# A nanobody interface on a Myxococcota cupin domain

The surface this nanobody covers is a patch of loops and adjoining strands on a cupin domain-containing protein from Myxococcota. All structures and outcomes here are computed, with nothing measured in a laboratory.

Target sequence: MQIGHGPPSRRQAMFGGHGEVLVWDLLAGQPAAPFTSVLSCVLEAGGHVGRHVQQRDSEIVVGLTGCGEATVDGRAQPFGPGTVVFLPFRSTLELRNERADAPLRYLIVKATPAASEPKPAPARDDEPPER

Starting nanobody: EVQLVESGGGLVQPGGSLRLSCAASGSISNISFTAWYRQAPGKGRELVAGIFDTGRTLYADSVKGRFTISRDNAKNTLYLQMNSLRPEDTAVYYCAFKAGGGSSDKGTDYWGQGTLVTVSS

Computed backbone of the complex, before any changes:
């Protein structure tokens, strides 16, 4: 696996945004549990990946080059080299490339969500309170 | 269908100013980005300035402080005020309205036919 090797998938206007995203699948079908994907991505200058929900996995997004904005659960933050964004299962992500003249490069690592802690067992006497 | 009509190009001396206009002839839903691009002879098309759906703007480094993008939503018109023009700003300028596809990954891009800006003494 090497970043930038081989042909990418080309995607347009992802999730109601605009512009092209180049995607390299670095796992390429290799088993790597608990990791489900490792993606290298390039969002074109001025591009926008629209708001979307993490429907199956938790996700880490790591900025490599460029300057942009990540919006996580509606809260915007700067996104650039060395920025690390954690996206729990069911959180939302939106990305904008805020450069007119440079791509935004980033990695995505996806993994199965951690198992939830078991709920506490109900009390043996779980009838509603007397009133 | 929707058409974009640019105007305001022309010949200007270095240091001069021009104001480009781009009027859209219909409603476009789900606009994600409105922008000006330019293409100099023998070069690829490059993004000059844009306005995201949030209202935030961006500019190429080569035009920051000299160019101002704005949009009049009531007139459905995009503007580019170009000040302190330089010979390297010579290009055909294109406006673009980029619409997202909603729940699909397929958006629609609308482009004007271009307006020529020549900066020459």
């Amino acid at each position: 696996m090497q970043i930038g090797h081989g042909p990418p998938s080309r995607r347009q206007a992802m999730f109601g945004g605009h512009g092209e995203v180049l995607v390299w699948d670095l796992l390429a079908g290799q088993p790597a549990a608990p990791f489900t994907s490792v993606l290298s991505c390039v969002l074109e200058a001025g591009g926008h990946v629209g708001r979307h929900v993490q429907q199956r996995d938790s996700e880490i997004v790591v900025g490599l080059t460029g300057c942009g904005e990540a919006t996580v659960d509606g809260r915007a933050q700067p996104f650039g080299p060395g920025t690390v964004v954690f996206l729990p299962f069911r959180s939302t992500l939106e990305l904008r490339n805020e450069r007119a003249d440079a791509p935004l490069r980033y990695l995505i690592v996806k993994a199965t969500p951690a198992a939830s802690e078991p709920k506490p067992a109900p009390a043996r006497d779980d009838e509603p309170p007397e009133r | 269908e929707v058409q974009l009509v640019e105007s305001g190009g022309g010949l200007v001396q270095p240091g001069g100013s021009l104001r480009l206009s781009c009027a859209a002839s219909g409603s476009i839903s789900n606009i994600s980005f409105t922008a000006w691009y330019r293409q100099a002879p023998g070069k690829g098309r490059e993004l000059v300035a844009g306005i995201f759906d949030t209202g935030r703007t961006l500019y190429a480094d080569s035009v920051k402080g000299r160019f101002t993008i704005s949009r009049d939503n009531a007139k459905n018109t995009l503007y580019l005020q170009m000040n302190s023009l330089r010979p390297e700003d010579t290009a055909v300028y294109y406006c673009a309205f980029k619409a997202g596809g909603g729940s699909s990954d397929k958006g629609t891009d609308y482009w004007g036919q271009g307006t020529l800006v020549t900066v020459s003494s």

Residues are numbered sequentially along each chain, without an antibody numbering scheme. On one side of the site, the binder's CDR1 and CDR3 meet the target loop around His18 and the nearby Glu44. On the other, CDR2 and part of the framework meet target Glu69 and the segment from Arg96 to Asp101. Each trial edits the best design so far, called the reference.

## CDR2 and its CDR3 partners

Trial 1 checks Leu58Ile/Ser103Asp in silico, and the pair looks like an upgrade. In CDR2, Ile58 rests against target Glu98 and Ala100 just as leucine did, while CDR3 position 103 has no lasting target contact in either form. The contacts do not explain the gain. Both edits enter the reference.

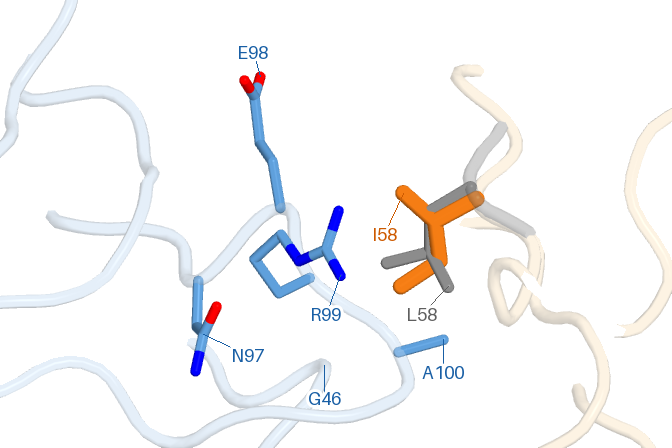
Leu58Ile near target Glu98, Arg99 and Ala100, with the old side chain gray, the new one orange and target residues blue. Here and below, any dashes link polar atoms that lie close in one sampled model; some don't hold up in repeat predictions, and the text doesn't count them.

With Thr54Gln/Asp105Asn installed in trial 2, the binder is predicted to be about equivalent. The longer Gln54 lies against target Arg96, which threonine only grazed, while Asn105 gives up the aspartate's faint contact with target Gln12 and Ala13. These changes may be minor or may cancel. The reference stays.

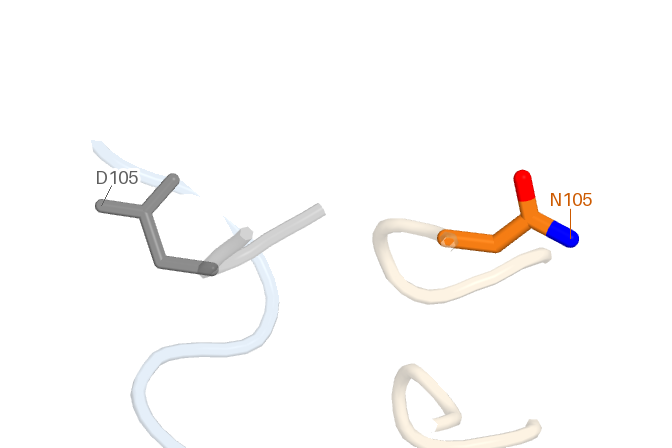
Asp105Asn, with the old binder laid onto the new pose and no target residue close enough to draw.

In trial 3, grafting Phe52Asn/Lys98Leu onto the reference greatly loosens its predicted grip. Binder Phe52 had covered target His18, Gly46 and Arg96, and binder Lys98 had leaned on His18 while forming a salt bridge with Glu44. The variant has no reliable pose. Losing a broad nonpolar face, a positive charge or both could be responsible, and neither edit is kept.

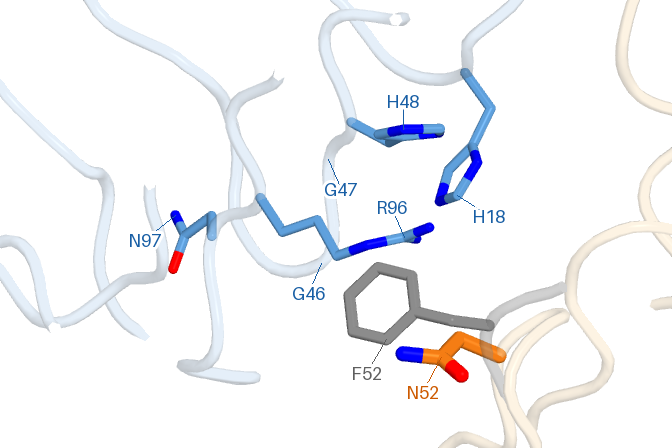
Phe52Asn near target His18, Gly46 and Arg96.

Should Arg56Gly/Ile58Leu be made, as in trial 4, recognition of the target is expected to deteriorate. Binder Arg56 had bridged the target acids Glu69 and Glu98, whereas glycine holds no contact. Leu58 keeps the same neighbours as isoleucine. The lost salt bridges are a plausible cause, although reversing an edit from trial 1 may contribute. The reference is unchanged.

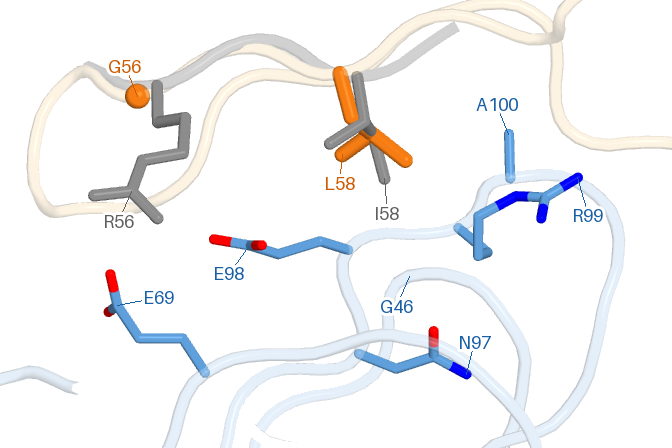
Arg56Gly and Ile58Leu near target Glu69, Glu98 and Ala100.

## CDR1 and the neighbouring loops

If the binder is edited by Ser32Leu/Asp105Arg, in trial 5, it is predicted to bind more strongly. In CDR1, Leu32 trades serine's hydrogen bonds with target His18 and His48 for packing across Gly17, His18 and His48, which suggests that nonpolar bulk suits these rings. Arg105 only brushes target Gly16.

Elsewhere, binder Ser104 gains a backbone hydrogen bond with target Gly16, Ala60 meets target Asp101, and Phe52 exchanges target His18 for Glu98. Binder Lys98 loses its salt bridge with Glu44. The gain cannot be assigned to one change, and both edits are carried forward.

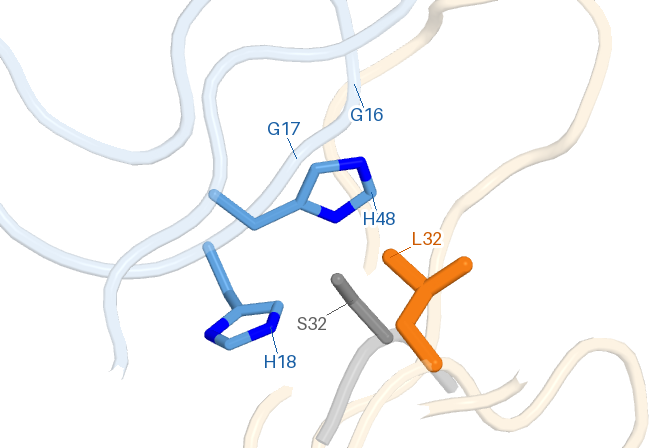
Ser32Leu near target Gly17, His18 and His48.

Trial 6 evaluates Ile58Pro/Gly100Phe in silico, and it looks like a severe downgrade. Ile58 had sat against target Glu98 and Ala100, and CDR3 Gly100 had just reached target Gly16. No dependable pose remains. Proline may distort the CDR2 backbone, or phenylalanine may crowd a tight space. Both are discarded.

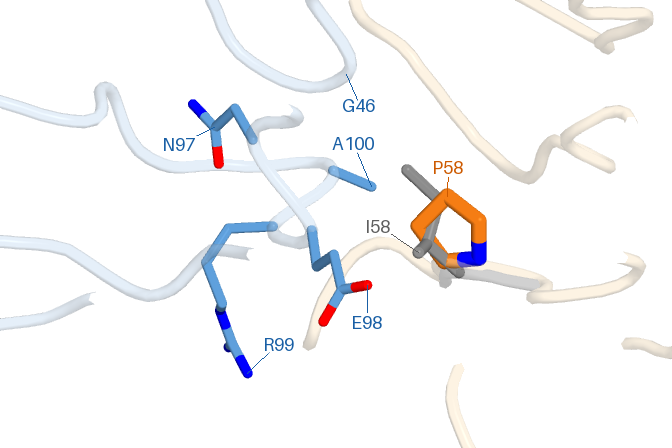
Ile58Pro near target Glu98 and Ala100, with the variant laid onto the earlier pose.

With Phe33Leu/Phe52Tyr installed in trial 7, the binder is expected to be far inferior. Phe33 had pressed on target His18, and Phe52 on Gly46, Arg96 and Glu98, but the variant cannot be placed with confidence. Leucine removes an aromatic partner for the histidine, and tyrosine adds a hydroxyl that may not fit. The reference stands.

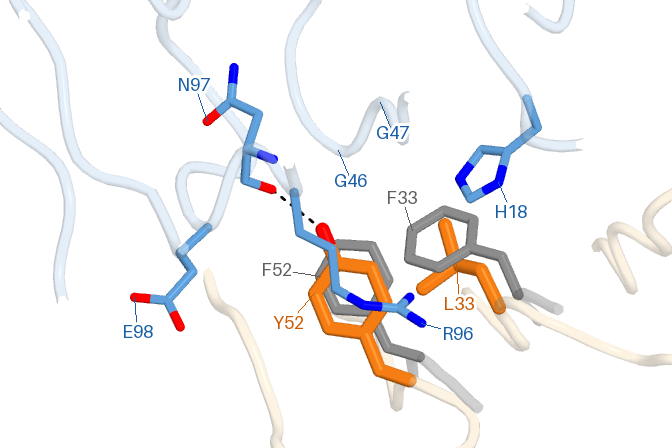
Phe33Leu and Phe52Tyr near target His18, Gly46, Arg96 and Glu98.

## The charged face of CDR2

In trial 8, grafting Phe52Leu/Arg56Lys onto the reference improves its modelled grip. Of phenylalanine's partners, Leu52 keeps only target Arg96. Lys56 retains the packing and salt bridge with target Glu98 but loses Glu69. Meanwhile, binder Lys98 regains its bridge to Glu44, framework Leu47 reaches target Ala45, and Asp53 approaches the like-charged target Glu94. Both edited residues touch less than before, so the benefit may come from how the whole interface settles. This design becomes the reference.

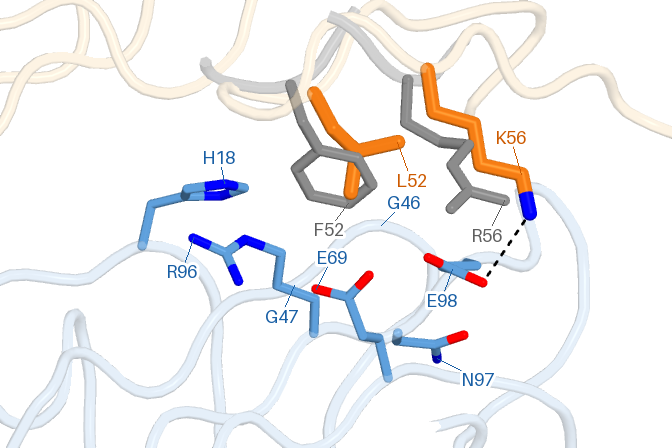
Phe52Leu and Arg56Lys near target Glu69, Arg96 and Glu98.

Should Asp53His/Lys56Ser be made, as in trial 9, predicted recognition deteriorates sharply. Binder Asp53 had paired with target Arg96, and Lys56 with target Glu98. The variant lacks a credible pose, probably because two complementary charges go at once, and any relief of repulsion from Glu94 fails to compensate. The edits are dropped.

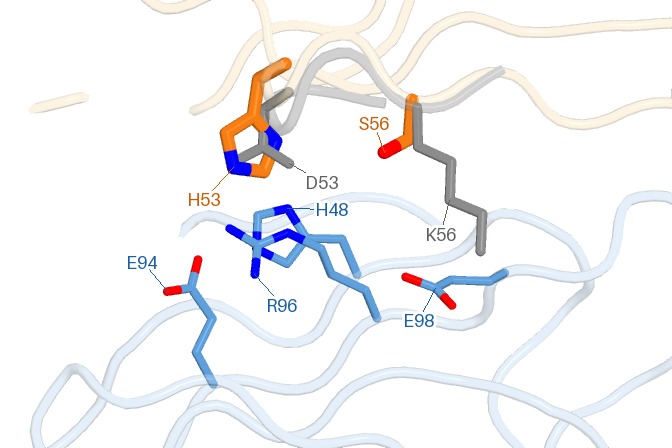
Asp53His and Lys56Ser near target Glu94, Arg96 and Glu98, with the variant laid onto the earlier pose.

## Around the target's His18 loop

If the binder is edited by Leu32Thr/Ser104Pro, in trial 10, it is expected to bind much less strongly. Thr32 replaces leucine's broad packing with a hydrogen bond to target His18. Ser104 had rested on target Phe15 and bonded to the Gly16 backbone, whereas proline, which has no amide hydrogen, bonds to the Phe15 backbone instead. Binder Leu52 also leaves Arg96, and Lys106 leaves target Ala13. The result fits a preference for nonpolar bulk at 32, though proline may share the blame. Neither edit is retained.

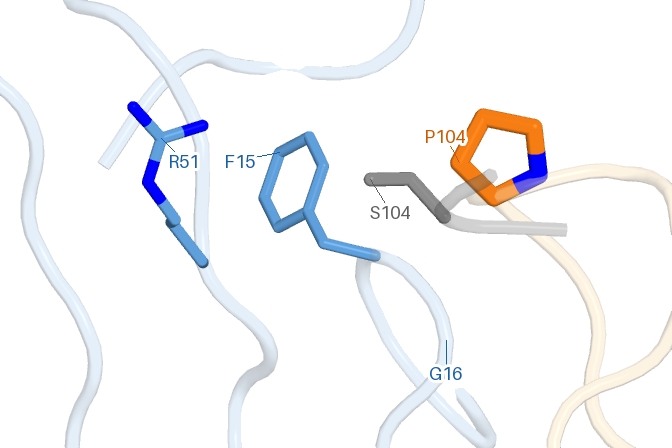
Ser104Pro near target Phe15, Gly16 and Arg51.

Trial 11 checks Phe33Leu/Ile58Lys in silico, and the pair looks like a major downgrade. Phe33 had met target His18, and Ile58 target Glu98 and Ala100, but the new pose is too uncertain to read. Phe33Leu recurs from trial 7, which casts suspicion on it, although a charge at the packing position 58 could also hurt. The reference holds.

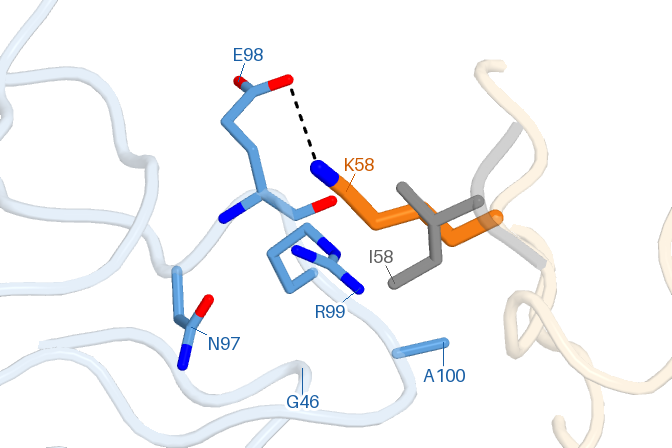
Ile58Lys near target Glu98, Arg99 and Ala100.

With Tyr59Leu/Lys98Gly installed in trial 12, the binder is predicted to be greatly inferior, with no trustworthy pose. Tyr59 had only skimmed target Ala100, while Lys98 had engaged both His18 and Glu44. Removing the lysine side chain seems the likelier cause, but the tyrosine may support the nanobody's own structure. Both edits are set aside.

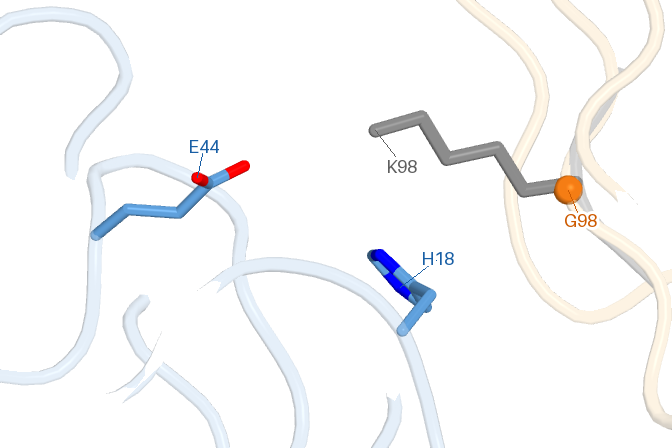
Lys98Gly near target His18 and Glu44, with the variant laid onto the earlier pose.

In trial 13, grafting Phe33Tyr/Lys106Ser onto the reference severely loosens its computed grip, leaving no secure pose. Tyrosine preserves the ring that faced target His18, but its hydroxyl may lack room or a partner. Serine shortens the CDR3 side chain that lay against target Ala13. The reference is kept.

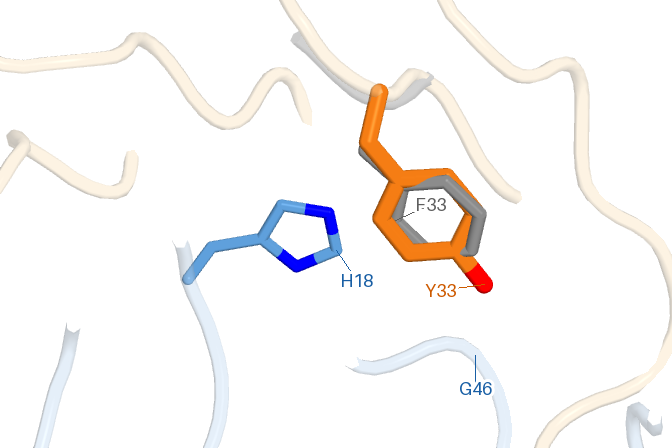
Phe33Tyr near target His18 and Gly46, with the variant laid onto the earlier pose.

Should Leu52Ile/Lys98Arg be made, as in trial 14, recognition is predicted to deteriorate steeply. Leu52 had packed against target Arg96, and Lys98 had served His18 and Glu44. Both edits preserve chemical class, yet no convincing pose emerges. Shape may matter, since isoleucine branches nearer the backbone and arginine has a broader tip. Neither is adopted.

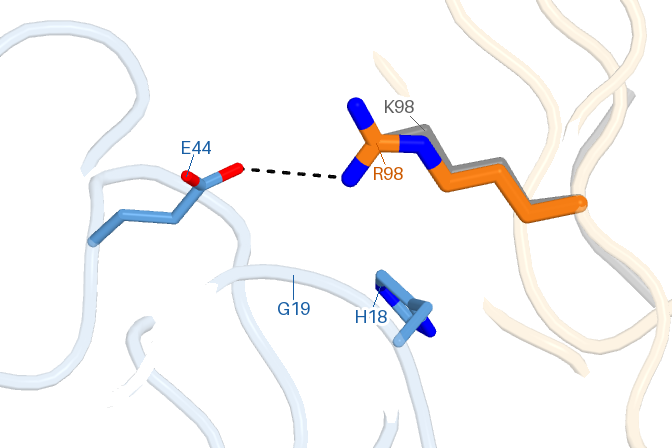
Lys98Arg near target His18, Gly19 and Glu44.

If the binder is edited by Phe33Tyr/Tyr59Leu, in trial 15, it is expected to bind far less strongly. The original residues met target His18 and, faintly, Ala100, and the variant has no well-defined pose. Each edit has appeared in another poor pair, so neither is isolated, though Phe33's firmer contact points toward position 33. The reference remains.

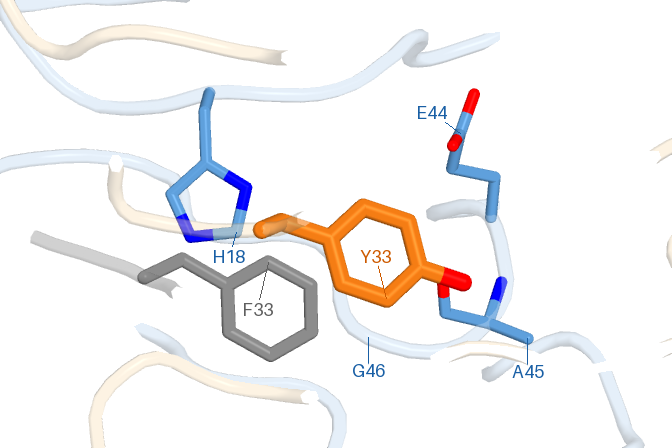
Phe33Tyr near target His18, Glu44, Ala45 and Gly46.

## CDR2 beside target Arg96 and Glu98

Trial 16 assesses Thr54Glu/Lys56Tyr in silico, and it looks like a large downgrade. In the reference, Thr54 lies against target Arg96 and Lys56 pairs with target Glu98. The variant cannot be positioned reliably. Glutamate could in principle pair with Arg96, but together the edits add an acid and remove a base near several target glutamates, which may be repulsive. They are not carried forward.

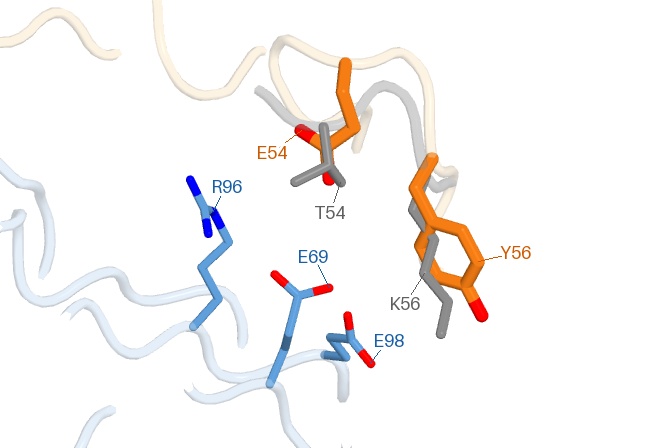
Thr54Glu and Lys56Tyr near target Glu69, Arg96 and Glu98, with the variant laid onto the earlier pose.

## The resulting complex

The best design comes from trial 8 and carries Ser32Leu/Phe52Leu/Arg56Lys/Leu58Ile/Ser103Asp/Asp105Arg. It is predicted to bind far better than the starting nanobody, with a confidently modelled interface.

Final nanobody: EVQLVESGGGLVQPGGSLRLSCAASGSISNILFTAWYRQAPGKGRELVAGILDTGKTIYADSVKGRFTISRDNAKNTLYLQMNSLRPEDTAVYYCAFKAGGGDSRKGTDYWGQGTLVTVSS

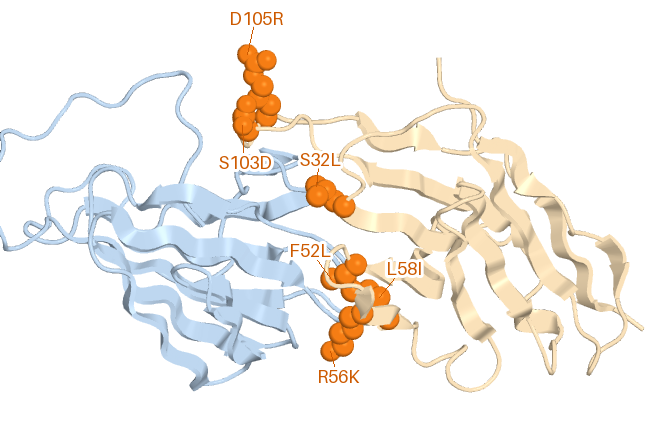
The whole final complex, with the target pale blue, the binder pale orange and side chains that differ from the start as orange spheres.

## What the target asks of a binder

Around target His18, the predictions favor leucine at binder position 32, phenylalanine at 33 and lysine at 98. Every variant replacing Phe33 or Lys98 fares much worse, even with a similar side chain, although the salt bridge from Lys98 to Glu44 is absent from one improved design. Binder Ser104 and Lys106 extend the contact to target Ala13, Phe15 and Gly16.

Along target Arg96 to Asp101, the predictions favor complementary charges among nonpolar contacts: binder Asp53 opposite Arg96, a basic residue at 56 opposite Glu98, and framework Asp61, never edited, opposite Arg99. Leucine or phenylalanine suits position 52, and isoleucine or leucine suits 58. Positions 54, 103 and 105 appear more permissive.

The predictions discourage removing the charge at 56, placing asparagine, tyrosine or isoleucine at 52, putting lysine at 58, and introducing proline at 58 or 104. Because every trial pairs two edits, these preferences remain inferences about individual positions.